Researcher: A tryptophan sits beside a leucine and a proline on the surface of our target, a methyltransferase family protein from Actinomycetes. A 67-residue minibinder is modelled against that patch.

Target: MTTPDPLADPTGWFEHRYAVAEQGEATVPWDAGAAYDLLTHWAPPGVGRTAIVVGCGLGHDAEFLASLGYDTVAFDSSATAIRQARAQFPDSKVHYLTGDLLNLPDGWRGSFDLVVEIRTVQSLPLRLRADAIDRIGELVAPGGTLFVVAGVRDDSEPLDGEPLDEGPPWPLTRDEVTSFANETLKLHDITSSPDPQRPQWRRWHALFTNIEAISPESH

Starting binder: SPKIVYDDATIEQLRSVVRMFTRLRKAEDARNGGRDPALAALLAEVGKKDIDELTTEELKEMLVALE

How do they meet?

Modeller: The tryptophan is target W108, which binder I4 and F21 contact along with target L97. The binder's opening loop pairs backbones with target T98, and its first helix lies across the target's strands. All structures and outcomes here are computed, and none has been checked by experiment.

Researcher: What does K3→I do in the opening loop?

Modeller: It outperforms the start in silico by a wide margin and is carried forward. The lysine makes a salt bridge with target D106 and a hydrogen bond to the L104 backbone. Isoleucine gives up both and rests against target N103, L104 and P105, suggesting that nonpolar contact can serve this loop well.

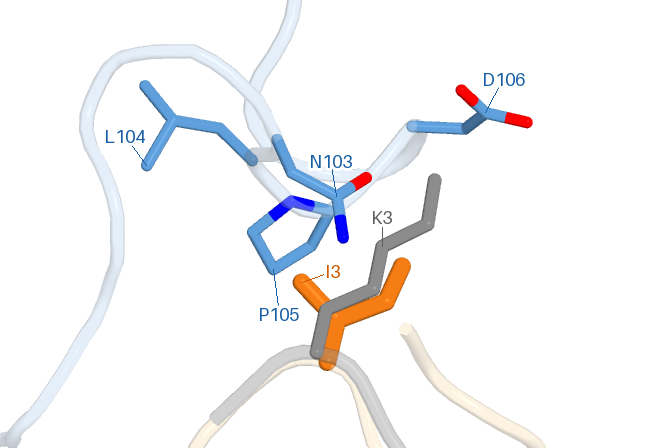
Binder K3→I beside target N103, L104, P105 and D106, with the old side chain gray, the new one orange and target residues blue. Only one of the repeated predictions is pictured each time, with dashes for its possible hydrogen bonds; the text goes by what most predictions agree on, which may be fewer bonds.

Researcher: And I4→N + V5→T + D8→Q, in the same loop?

Modeller: That comes out far behind the best design so far, with no reliable placement of the binder. Binder I4 normally lies against target L97, P105 and W108, and V5 against target T98. Making both polar plausibly spoils that fit, though the substitutions are not separated here.

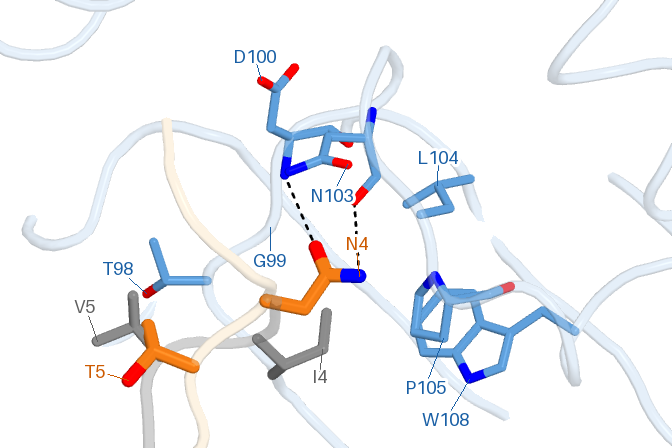
Binder I4→N + V5→T near target T98, P105 and W108.

Researcher: What about L24→S + A30→V + L66→M, in the helices?

Modeller: Predicted affinity decreases sharply. Binder L24 leans on target S111 and F112, whereas the small, polar serine finds no lasting partner. Neither do V30 and M66, and binder V17 and F21 lose target L97. The missing leucine is a likely cause, but an unproven one.

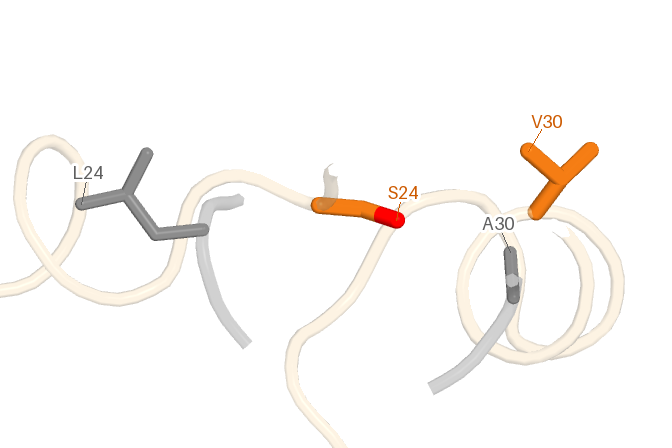
Binder L24→S + A30→V, with the old binder laid onto the new pose and no target residue close enough to draw.

Researcher: How does T22→I fare in the first helix?

Modeller: It underperforms in silico. Neither side chain holds a contact with the target. Binder S16 loses a backbone hydrogen bond to target H95, but the contacts do not explain why.

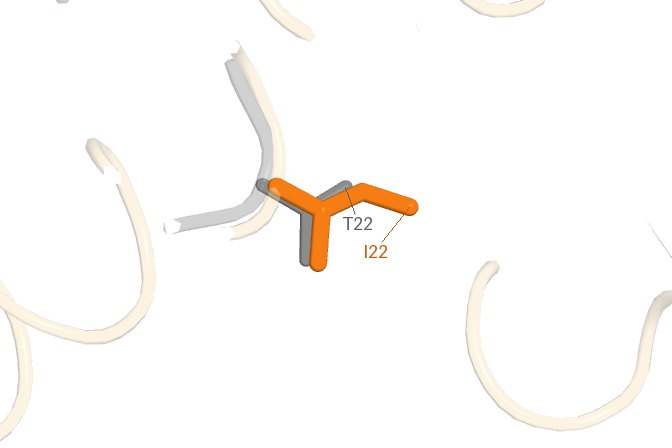
Binder T22→I, with no target residue close enough to draw.

Researcher: And D8→N + R25→M + E28→S?

Modeller: Together they are far inferior by the score. Position 8 still only grazes target R83 and R86. Methionine loosens the contact that binder R25 has with target G107, and serine loses E28's faint touch there. Binder M20, L24 and R31 also shed contacts, so removing these charges may shift the helix.

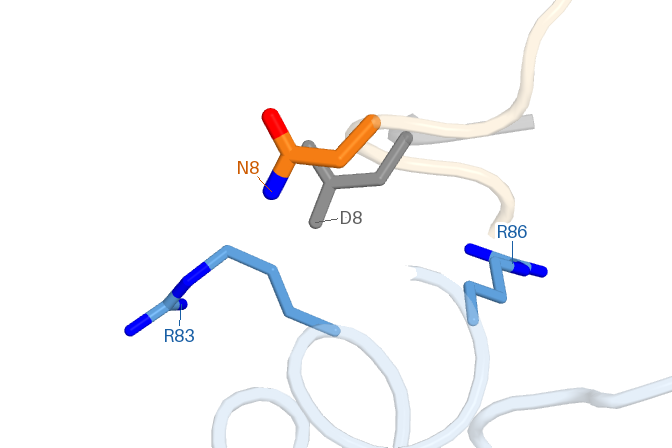
Binder D8→N near target R83 and R86.

Researcher: What happens with R25→Q + E28→D + R31→K?

Modeller: The set is predicted to impair binding greatly. Binder K31 keeps the hydrogen bond to the target G110 backbone but loses arginine's contact with P142. Binder Q25 only brushes target G107, and D28 has no stable partner. Each side chain is shorter, so reach may matter.

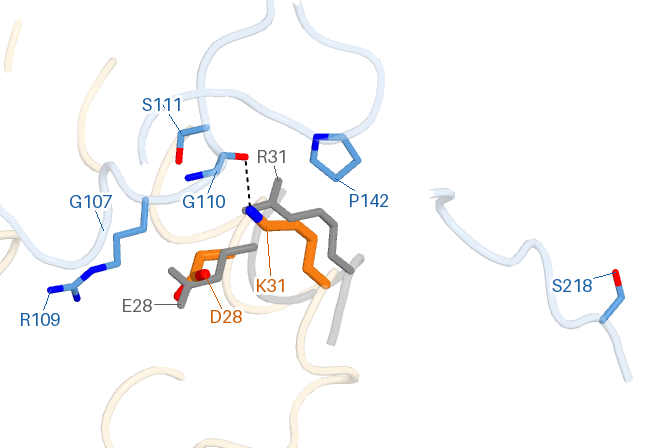
Binder R31→K + E28→D near target G107, G110 and P142.

Researcher: And D8→V + Q13→N + R25→F?

Modeller: It falls far behind in the prediction, and the binding arrangement becomes uncertain. Beforehand, binder D8 and Q13 only skim target R86, while R25 rests on target G107. A rigid ring may fit there poorly, but no substitution can be singled out.

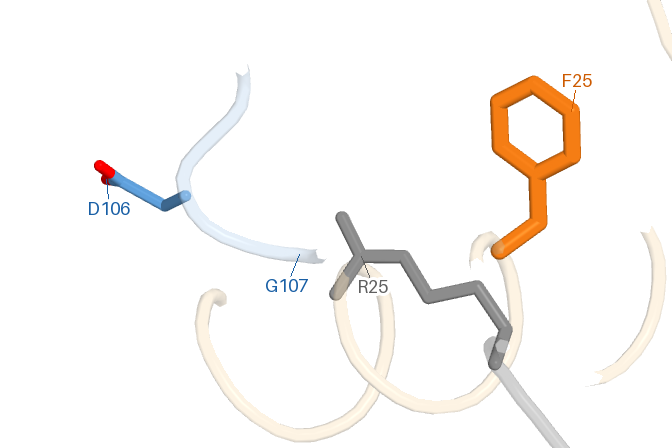
Binder R25→F near target D106 and G107.

Researcher: What does D29→F do in the first helix?

Modeller: It is about level by the score and is not kept. Neither residue engages the target, which may be why such a large chemical change is tolerated.

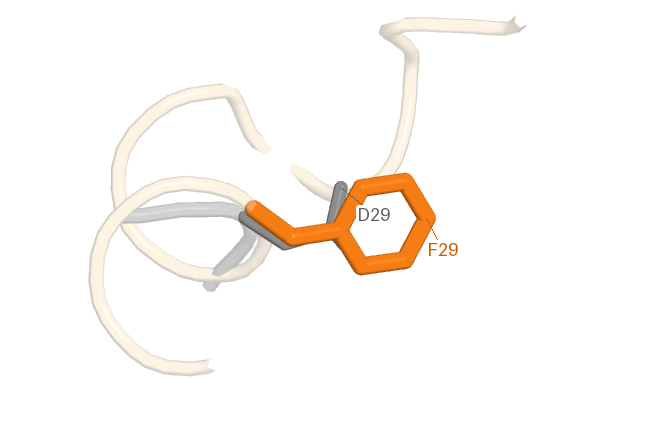
Binder D29→F, with no target residue near enough to show.

Researcher: And V18→A, earlier in that helix?

Modeller: It underperforms heavily in silico, leaving no dependable pose. Binder V18 has no lasting target contact, so the interface offers no direct explanation. The valine may support the binder's own fold.

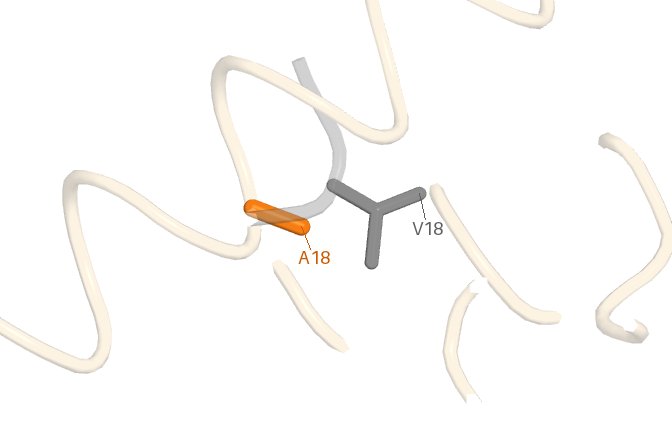
Binder V18→A, with no target residue within drawing range.

Researcher: What about V5→T alone?

Modeller: Predicted affinity decreases steeply. The backbone hydrogen bond with target T98 survives, but the packing against it goes. Binder Y6 gains a hydrogen bond to target R86, while binder S16, V17 and L24 lose contacts. Threonine is about valine's size, so nonpolar character seems to be what counts.

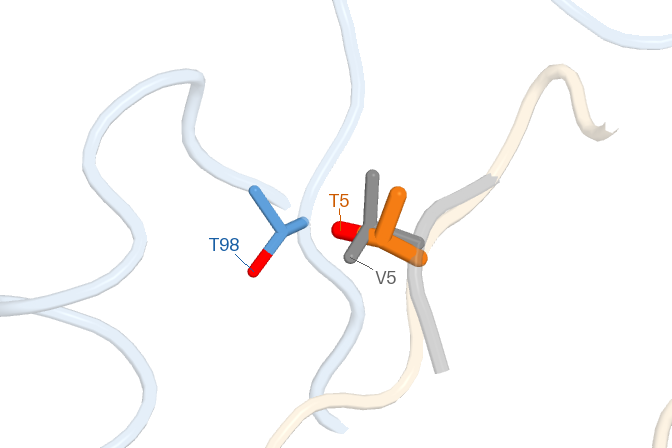
Binder V5→T beside target T98.

Researcher: How does the trial of A9→R + F21→Y + A30→H turn out?

Modeller: It is far inferior by the score, and the binder cannot be placed with confidence. Tyrosine adds a hydroxyl where binder F21 meets target L97 and W108, and R9 brings positive charge near target R86. Either could hurt. Binder A30 only grazes target S218, though histidine could contribute too.

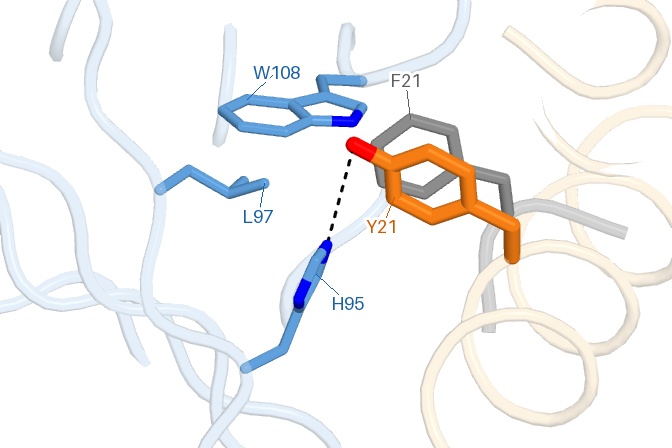
Binder F21→Y near target H95, L97 and W108.

Researcher: And R25→L by itself?

Modeller: It is predicted to impair binding severely. Leucine scarcely reaches target G107. Binder D8 gains contact with target R83, but binder S16 and V17 lose contacts with target H95, and binder R31 with target P142. Arginine's length or charge may help seat the helix, which also fits the trials containing methionine, glutamine and phenylalanine here.

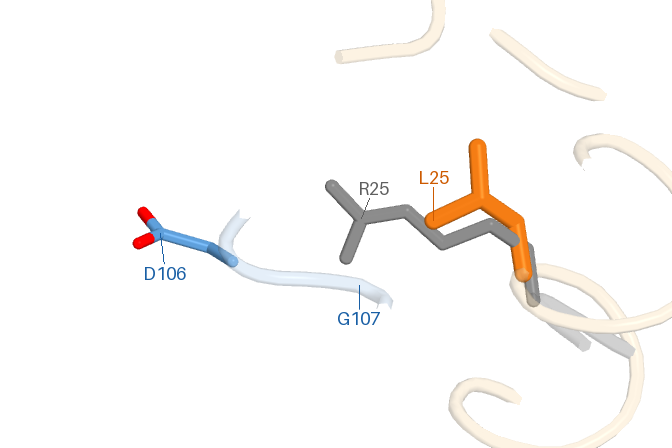
Binder R25→L near target D106 and G107.

Researcher: What about I3→K + A9→L + T22→I?

Modeller: It comes out ahead in the prediction and becomes the best design so far. Binder K3 regains its bonds to target L104 and D106. L9 settles against target R86, which alanine hardly reaches, and binder D8 gains a salt bridge and a backbone hydrogen bond with that arginine. Binder R23 also bonds to the target G48 backbone, while binder Y6, S16 and V17 lose contacts.

Leucine may help by covering the nonpolar stretch of the arginine side chain. That is only an inference: lysine at 3 and isoleucine at 22 each fare worse in earlier comparisons, but A9→L never appears alone.

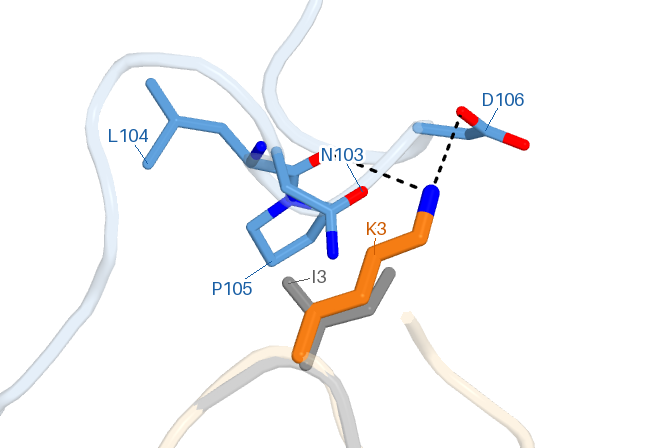
Binder I3→K beside target N103, L104, P105 and D106.

Researcher: From there, what does D8→R + L9→V + L66→F do?

Modeller: It underperforms by a large margin in silico. Binder R8 loses the bonds to target R86 and lies against target R83, a like charge. The shorter V9 only skims target R86, and F66, like the leucine it replaces, just brushes target G107. Repulsion and lost packing are plausible causes.

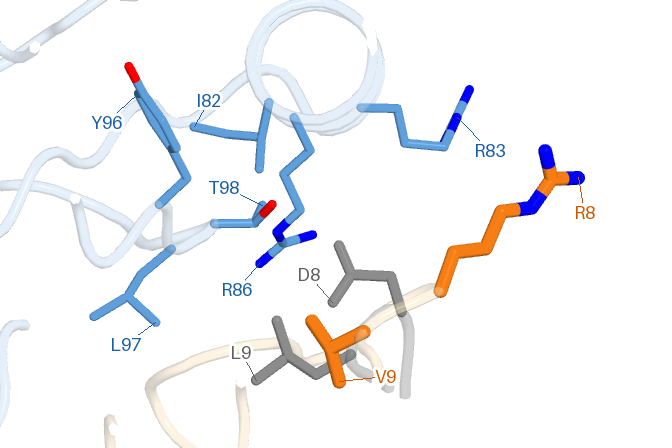
Binder D8→R + L9→V near target I82, R83 and R86.

Researcher: And E67→L, at the binder's C-terminus?

Modeller: Predicted affinity decreases greatly. Leucine keeps the contact with target P105 and the backbone hydrogen bond with D106, but loses the one with G107. Binder K3 and D8 also lose hydrogen bonds. Glutamate may favor a tail position that allows the fuller backbone pairing.

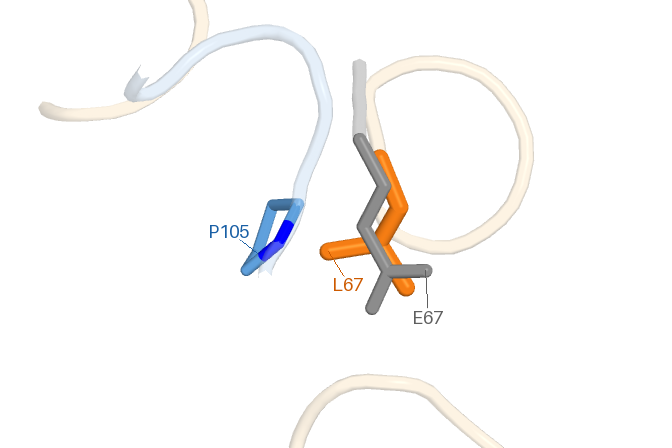
Binder E67→L beside target P105.

Researcher: Which design is best overall?

Modeller: The one produced by I3→K + A9→L + T22→I: SPKIVYDDLTIEQLRSVVRMFIRLRKAEDARNGGRDPALAALLAEVGKKDIDELTTEELKEMLVALE

Because position 3 returns to lysine, it differs from the start only by A9→L + T22→I. It far outperforms the start in silico, with a confidently predicted interface.

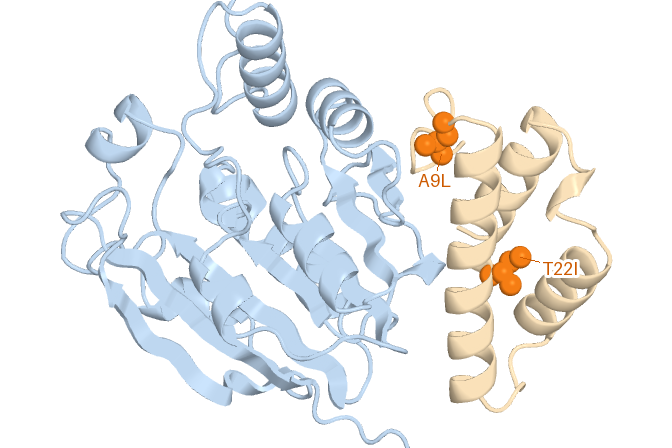
The whole final complex, with the target pale blue, the binder pale orange and the side chains from A9→L + T22→I as orange spheres.

Researcher: So what does this target want from a binder?

Modeller: The predictions favor a nonpolar center. Binder I4 and F21 cover target L97 and W108, with binder V17 alongside. Binder V5 pairs with target T98, binder M20 lies across target V73 and H95, and binder L24 meets target S111 and F112.

Around that center, they favor an acidic residue at binder position 8 and a leucine at 9, both facing target R86. They also favor arginines at binder positions 23, 25 and 31, reaching target D71, G107 and G110 respectively, and glutamate at 67. Position 3 can take lysine or isoleucine, and position 29 tolerates phenylalanine.

The clearest predicted penalties come from V5→T, V18→A, R25→L and E67→L. Combined trials also argue, less directly, against added polarity at binder positions 4, 21 and 24, and against positive charge near target R83 and R86.